Side chain changes in a nanobody against a Mucilaginibacter protein

The target was a gliding motility-associated C-terminal domain-containing protein from Mucilaginibacter, possibly a single domain of it: FNNLYYPESLSEPSPYIALNEDGISVNRGLSPNGDGINDILMIKGITRYPDNKLMIMSRSGELVYEIKGYDNSNKVFDGHSNKTGAMQLPGTYFYSLDYSANGIAKHKTGFIVLKY

The binder started as this nanobody: QVQLQESGGGLVQAGGSLRLSCAASAAISSFELVGWYRQAPGKERAAAAAADSDGGVFAADSVKGRFTISRDNAKNTVYLQMNSLKPEDTAVYYCAAELDVFTDEEYWGQGTQVTVSS

A model of the two together, with the target as the first chain:
């Protein structure tokens, strides 16, 4: 279960980003200002699923980043579109992450806040 | 501690409308991101809509044009207006809020059931 399926604790704050059942968590903030902190989008647990695909869309629905095999190291989102090379405007973006766990296709979605 | 409480769920006929409310125990103007997520039976929880502190709003493609998120900072309440509802919108809807997107801390409501009959 996710952290929200604990009835007695549903009204209490969750002190942690919930890992899904496959141990994946996408960080919500990205600040690629070169200080070595949050300069890339971290997807905790993703290296266990190398056959993944990450897509990031702007508010208008424009695809600004798309990669297969996101790995938190060589293939990372740092605020630059890999479609145009352009640094993206600060704001909220939608992500879609596809991966395969034990031969089963999985799909995770959420939001990322980009700040400089 | 911040508490979030959803209301406004229920049973509605296809094509109908519902407005979900999420009351916060602290000022929602202090949150960098607030949003609505939904989990249909047998499905993973999916993002539906979000609003950031700069006035930006998002809706997932599956609900774009039908669902609208808004904030009322004076009432510390986040709303999800759901129009043109379809049976596939049947889910438990959760309100979530993030005070600081660079921490590993999120606040979640208990969820409210929305059931859309055909």
């Amino acid at each position: 279960f996710n952290n929200l399926y604990y009835p007695e604790s549903l009204s209490e704050p969750s002190p942690y980003i919930a890992l899904n059942e496959d141990g994946i968590s996408v960080n919500r903030g990205l600040s690629p200002n070169g200080d070595g902190i949050n300069d890339i989008l971290m997807i905790k647990g993703i290296t266990r699923y190398p056959d993944n695909k990450l897509m990031i869309m702007s508010r208008s629905g424009e695809l600004v980043y798309e990669i297969k095999g996101y790995d938190n190291s060589n293939k990372v989102f740092d605020g630059h579109s890999n479609k145009t090379g352009a640094m993206q405007l600060p704001g909220t973006y939608f992500y879609s992450l596809d991966y395969s766990a034990n031969g089963i296709a999985k799909h995770k979605t959420g939001f990322i806040v980009l700040k400089y | 501690q911040v508490q979030l409480q959803e209301s406004g769920g229920g049973l509605v006929q296809a094509g109908g409308s519902l407005r979900l409310s999420c009351a916060a125990s602290a000022a929602i103007s202090s949150f960098e991101l607030v949003g609505w997520y939904r989990q249909a039976p047998g499905k993973e929880r999916a993002a539906a809509a979000a609003a950031d502190s700069d006035g930006g709003v998002f809706a997932a493609d599956s609900v774009k044009g039908r669902f609208t998120i808004s904030r009322d900072n004076a009432k510390n309440t986040v709303y999800l207006q759901m129009n043109s509802l379809k049976p596939e919108d049947t889910a438990v809807y959760y309100c979530a809020a993030e005070l600081d997107v660079f921490t590993d801390e999120e606040y979640w409501g208990q969820g409210t059931q929305v059931t859309v009959s055909s």

The site combined the target's strand residues around Thr92 to Phe94 and Thr109 to Val113 with loop residues including Arg28 to Ser31, Asn38, Arg59 and Lys115. The nanobody's framework and CDR2 lay against the strands, while CDR3 reached the loop around Arg28. Numbering runs sequentially along each chain and follows no antibody scheme.

Every structure and outcome here was computed, and none was measured. Each round changed the baseline, meaning the best design up to that point.

Round one paired Thr103Trp with Asp104Phe in CDR3, and the variant was predicted to bind far worse. Thr103 had made no steady contact, and Asp104 had only grazed the target's Lys44. The model could not place the variant reliably, and such sparse contacts did not explain why.

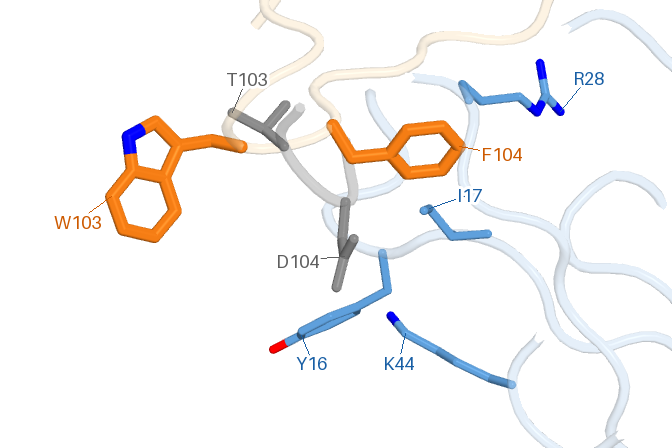
Asp104Phe and Thr103Trp laid onto the earlier pose near the target's Tyr16, Ile17, Arg28 and Lys44, with old side chains gray, new ones orange and target residues blue. Throughout, dashed lines are the polar contacts of just the one model drawn; the text goes by what most predictions agree on, which may be fewer bonds.

Round two tried Asp104Glu, which left predicted binding about the same. The longer acid formed a salt bridge with the target's Lys44 and packed against its Ile17. Exposed salt bridges often earn little because water competes for both charges, which may have applied here. The baseline kept Asp104.

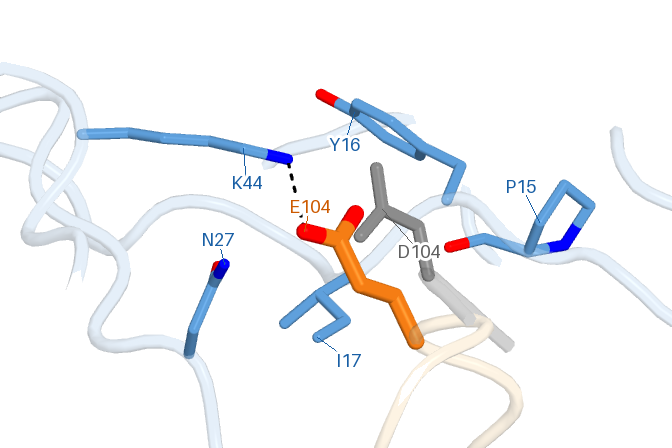
Asp104Glu with the target's Tyr16, Ile17 and Lys44.

Round three, Phe102Lys, was about as likely to bind as the baseline, by the model. The phenylalanine had rested on the target's Gly29, Leu30, Ser31, Asn38 and Lys115. In a shifted pose, lysine hydrogen-bonded to Ser31, Asn33 and the Ile37 backbone and formed a salt bridge with Asp35. The binder's Val101, meanwhile, lost its backbone hydrogen bond to the target's Gly29. Gains and losses apparently canceled, and Phe102 stayed.

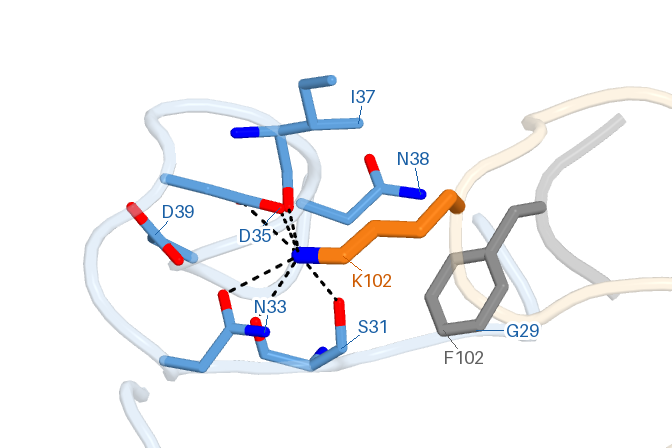
Phe102Lys with the target's Ser31, Asn33, Asp35 and Ile37.

In round four, Val57Thr in CDR2 made no real difference to predicted binding. The pose moved, but threonine, like the similarly shaped valine, only brushed the target's Arg59. The change was not kept.

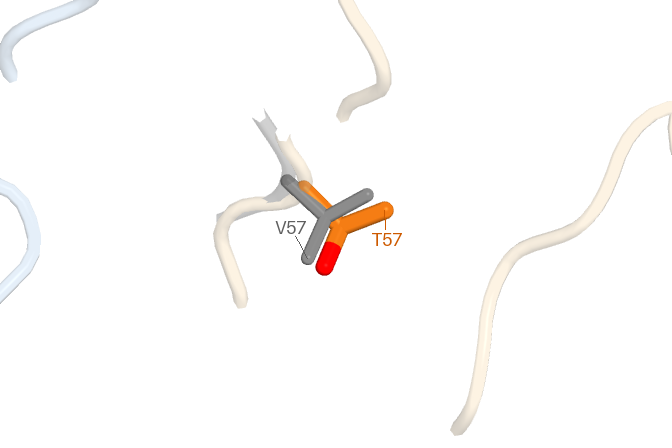
Val57Thr, with no target residue near enough to draw.

Round five took Thr103Trp by itself, and predicted binding held level. Neither side chain touched the target steadily, and the baseline stood. This suggested that round one's loss came from Asp104Phe, alone or in combination with the tryptophan.

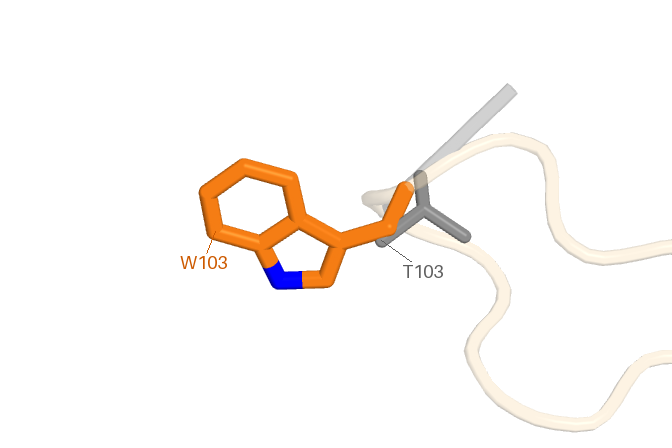
Thr103Trp, with no target residue close enough to show.

Round six made Val101Phe, which was far less likely to bind, by the model. Valine had nestled against the target's Arg28, Gly29 and Val113, with its backbone hydrogen-bonded to that of Gly29. With phenylalanine, no dependable pose emerged. The ring was probably too large for a spot where the chains came so close.

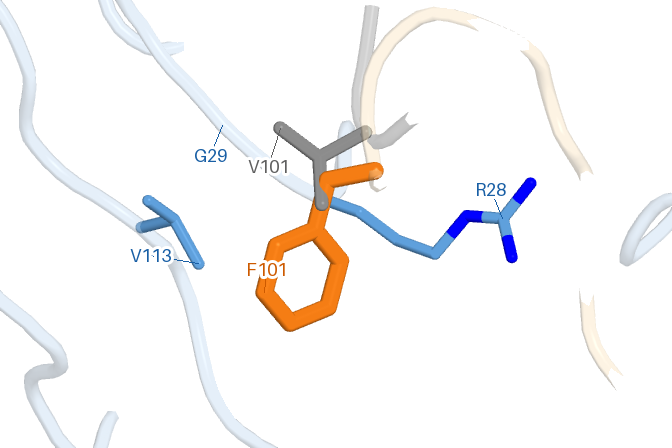
Val101Phe with the target's Arg28, Gly29 and Val113.

Round seven combined Ala50Tyr, Glu98Trp and Phe102Leu, and the result was predicted to bind worse. Ala50 had packed on the target's Phe111, Glu98 had paired with Arg28, and Phe102 had covered the Gly29 to Ser31 stretch. The new pose was uncertain. Crowding by the added rings was plausible, but no single change could be blamed.

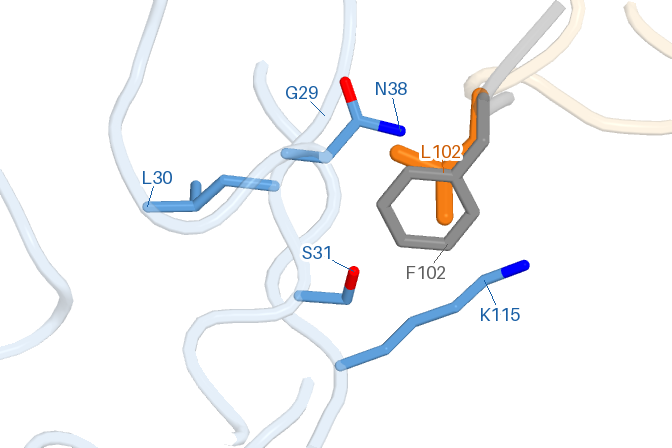
Phe102Leu with the target's Gly29, Leu30, Ser31, Asn38 and Lys115.

Round eight brought Ile28Val in CDR1 and Leu99Tyr in CDR3, a pair predicted to bind better. Neither position held a steady contact before or after, so the interface offered no explanation, though an effect on the nanobody's own loops was possible. Both changes entered the baseline.

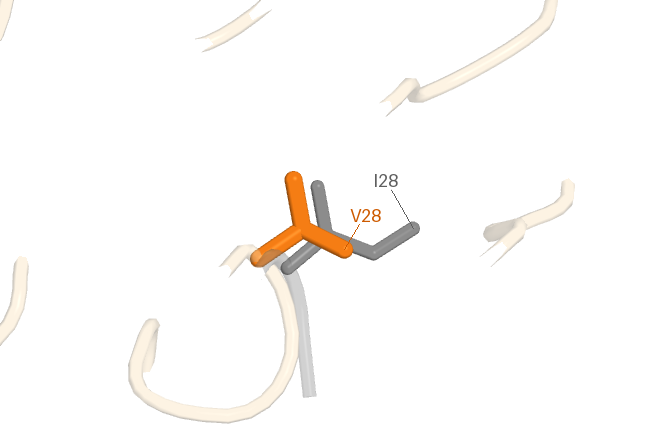
Ile28Val, with no target residue within drawing range.

In round nine, Leu33Thr and Glu106Tyr together were predicted to bind much more weakly. Leu33 had made hydrophobic contact with the target's Val113, and Glu106 had formed a salt bridge with Arg28. Threonine is shorter and more polar, and tyrosine is uncharged, so either loss could have mattered. The model found no convincing pose.

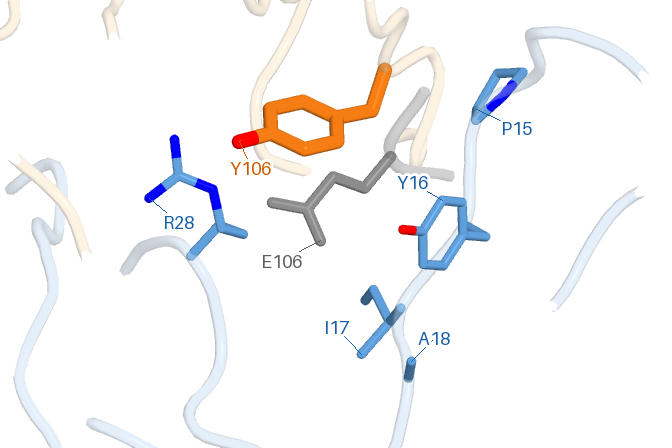
Glu106Tyr with the target's Tyr16, Ile17 and Arg28.

Round ten introduced Leu33Ile, Asp52Glu and Phe102Tyr, and the model rated the variant far less likely to bind. These modest substitutions all fell on contacts: Leu33 with the target's Val113, Asp52 with Thr92 through a hydrogen bond, and Phe102 with the loop around Ser31. Moving a branch, lengthening an acid or adding a hydroxyl could each spoil a close fit, but with no trustworthy pose the cause stayed open.

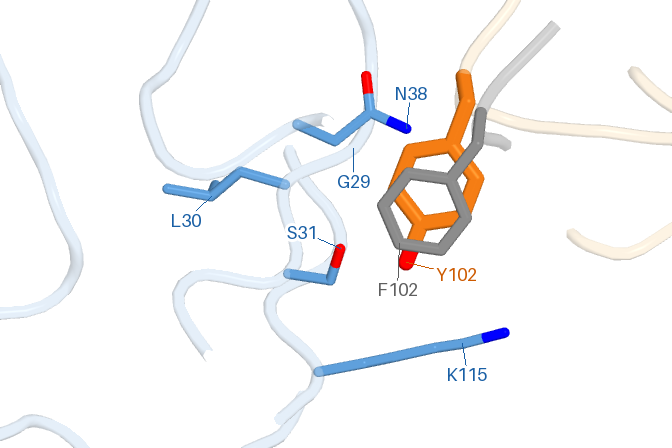
Phe102Tyr beside the target's Gly29, Leu30, Ser31, Asn38 and Lys115.

Round eleven grouped Glu32Tyr, Asp52Leu and Val101Trp, and was predicted to bind far worse. The changes removed the acid that paired with the target's Lys115 and the side chain that hydrogen-bonded to Thr92, and put a large ring where valine had met Gly29. The pose was unreliable. The result agreed with round six's apparent size limit at position 101, without isolating it.

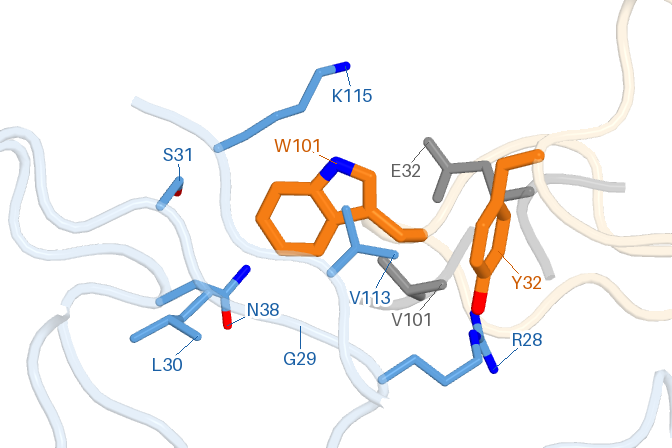
Val101Trp and Glu32Tyr with the target's Arg28, Gly29, Val113 and Lys115.

Round twelve tested Phe58Ile in CDR2, which was predicted to bind more tightly. Phenylalanine had packed on the target's Ser58, Arg59, Tyr93, Phe94 and Phe111. Isoleucine traded Ser58 for Thr92 and kept the rest, while the binder's Lys64 gained a hydrogen bond to the Arg59 backbone. A compact, branched side chain seemed to fit this aromatic patch better than another ring. Ile58 joined the baseline.

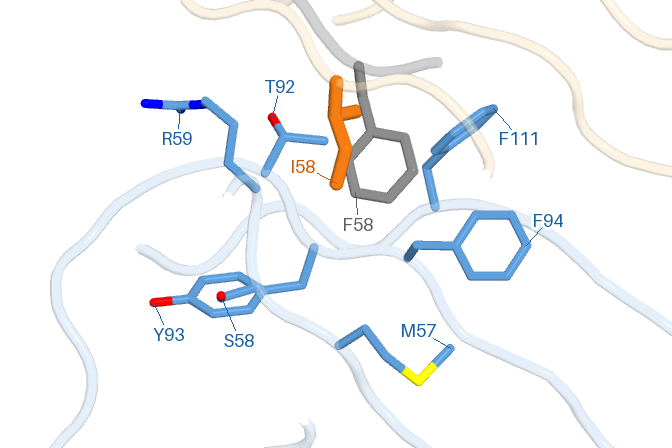
Phe58Ile with the target's Arg59, Thr92, Tyr93, Phe94 and Phe111.

Round thirteen coupled Glu98Arg with Phe102Ser, and predicted binding weakened sharply. Arg98 hydrogen-bonded to the target's Asn27 and packed on Arg28 and Gly29, but it put a positive charge where an acid had paired with Arg28. Ser102 gave up the ring's broad packing and scarcely reached Ile37 and Asn38. Charge repulsion, lost packing or both could have been responsible.

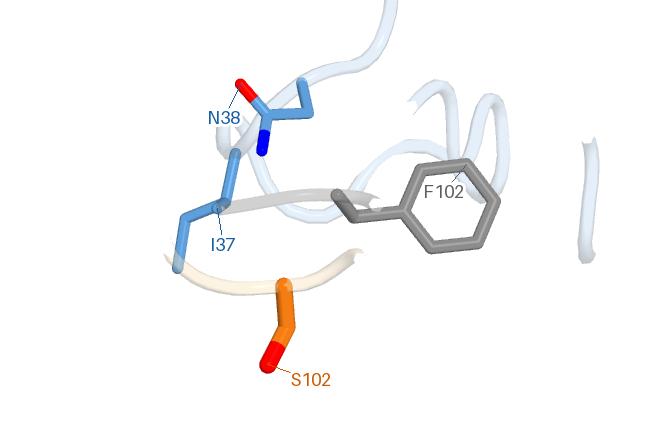
Phe102Ser with the target's Ile37 and Asn38, the old binder laid onto the new pose.

Round fourteen's Glu98Ala was more likely to bind, by the model. Alanine gave up the salt bridge with the target's Arg28 but still packed against it, and the backbones of the binder's Asp100 and Glu105 now hydrogen-bonded to that arginine. The small side chain may have let CDR3 close around Arg28, more than repaying the lost charge pair. Ala98 was carried forward.

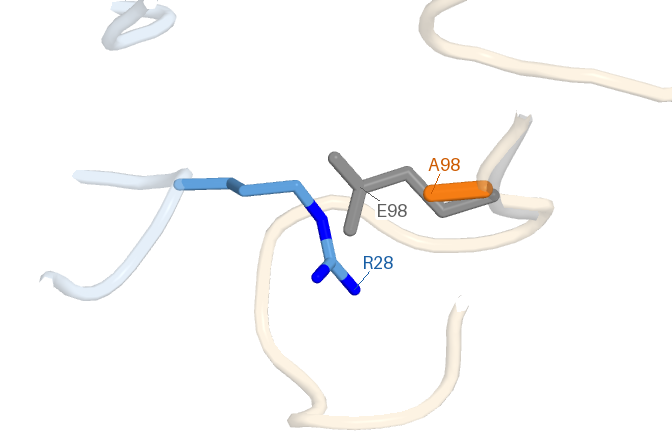
Glu98Ala with the target's Arg28.

Round fifteen made Leu33Phe, Ile58Val and Tyr107Arg, which together were predicted to bind better. Phe33 extended leucine's contact with the target's Val113 to Arg28 and Phe111. Val58 kept all of isoleucine's partners, and position 107 had no steady contact either way. As the pose shifted, the binder's Tyr37 gained a hydrogen bond to Arg28, and its Glu44 lost contact with the target's Lys106 and His107. The wider packing of Phe33 was a plausible contributor, though untested alone. All three changes went into the baseline.

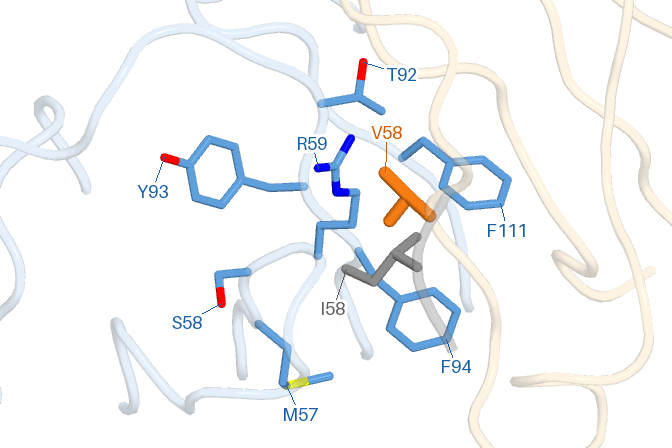
Ile58Val with the target's Arg59, Thr92, Tyr93, Phe94 and Phe111.

With Val57Thr, Val58Ala and Phe102Tyr, round sixteen was predicted to bind much worse. Thr57 remained at the fringe, but Ala58 no longer reached the target's Arg59 or Phe94, and Tyr102 lacked the contact with Lys115. The binder's Phe33 also came off the target's Val113. Since Val57Thr had been neutral earlier, suspicion fell on the other two changes.

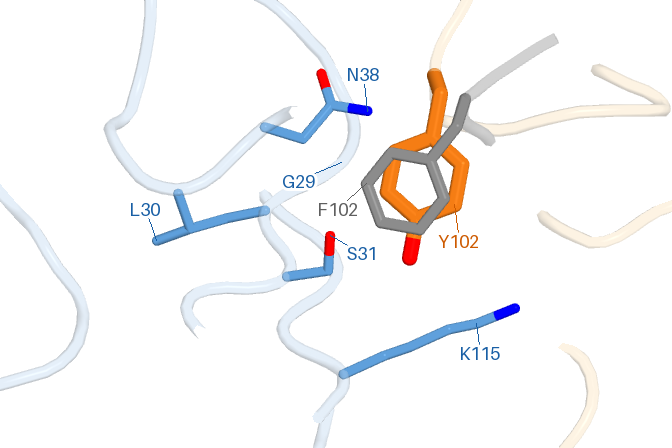
Phe102Tyr near the target's Gly29, Leu30, Ser31, Asn38 and Lys115.

Round seventeen paired Glu32Met with Glu105Ile, leaving the nanobody far less likely to bind, by the model. Glu32 had formed a salt bridge with the target's Lys115, whereas methionine lay on Phe94 and Thr109 in a shifted pose. The binder's Phe33 and Tyr37 both lost Arg28. Position 105 had no steady contact before or after, so the missing salt bridge was the more direct suspect, though an effect on CDR3 could not be excluded.

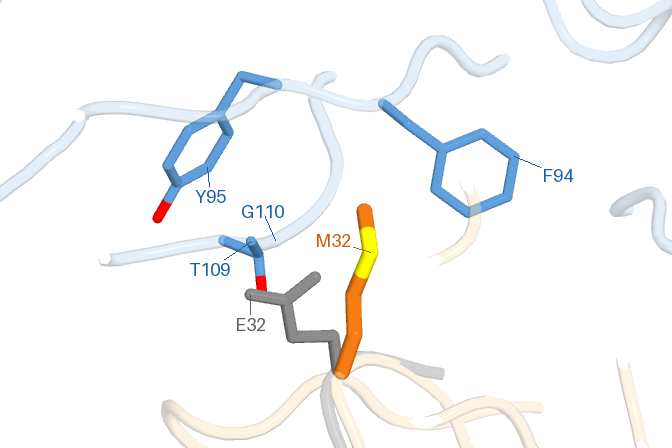
Glu32Met with the target's Phe94, Tyr95, Thr109 and Gly110, the old binder laid onto the new pose.

The best design overall came from round fifteen. It carried Ile28Val, Leu33Phe, Phe58Val, Glu98Ala, Leu99Tyr and Tyr107Arg, had a confidently modelled interface, and was predicted to bind far better than the start.

Its sequence was: QVQLQESGGGLVQAGGSLRLSCAASAAVSSFEFVGWYRQAPGKERAAAAAADSDGGVVAADSVKGRFTISRDNAKNTVYLQMNSLKPEDTAVYYCAAAYDVFTDEERWGQGTQVTVSS

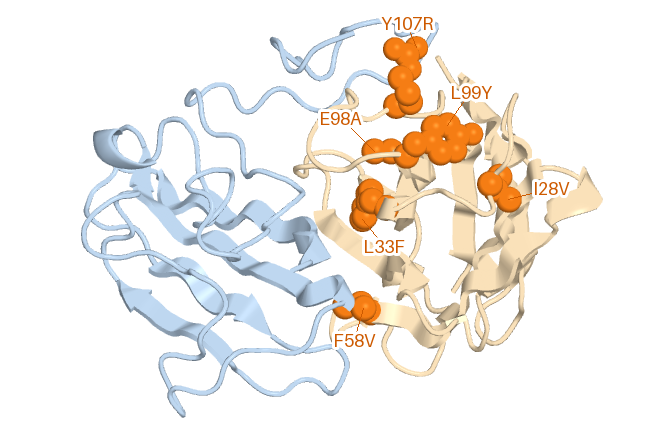
The final complex, with the target pale blue, the binder pale orange and side chains that differ from the start as orange spheres.

Against this target, the predictions favored close hydrophobic packing over Tyr93, Phe94, Phe111 and Val113. The binder supplied it with isoleucine or valine at 58 and phenylalanine at 33, alongside Tyr37, Ala47, Ala50 and Ala60. In CDR3, the preferred residues were a small alanine at 98 beside the target's Arg28 and a compact valine at 101 against Gly29. Phe102 covered the adjoining loop, although lysine did about as well there through polar contacts.

Around that core, the favored design met the target's positive charges with acids: Glu32 at Lys115, Asp52 and Asp54 at Arg59, and Glu106 at Arg28. These were never changed singly, and the rounds at 98 and 104 showed that a salt bridge need not improve a prediction.

The clearest thing to avoid was a large ring at 101. On the weaker evidence of grouped changes, the predictions also argued against replacing Glu32, Asp52 or Glu106, and against alanine at 58, tryptophan or arginine at 98, leucine, serine or tyrosine at 102, and phenylalanine at 104.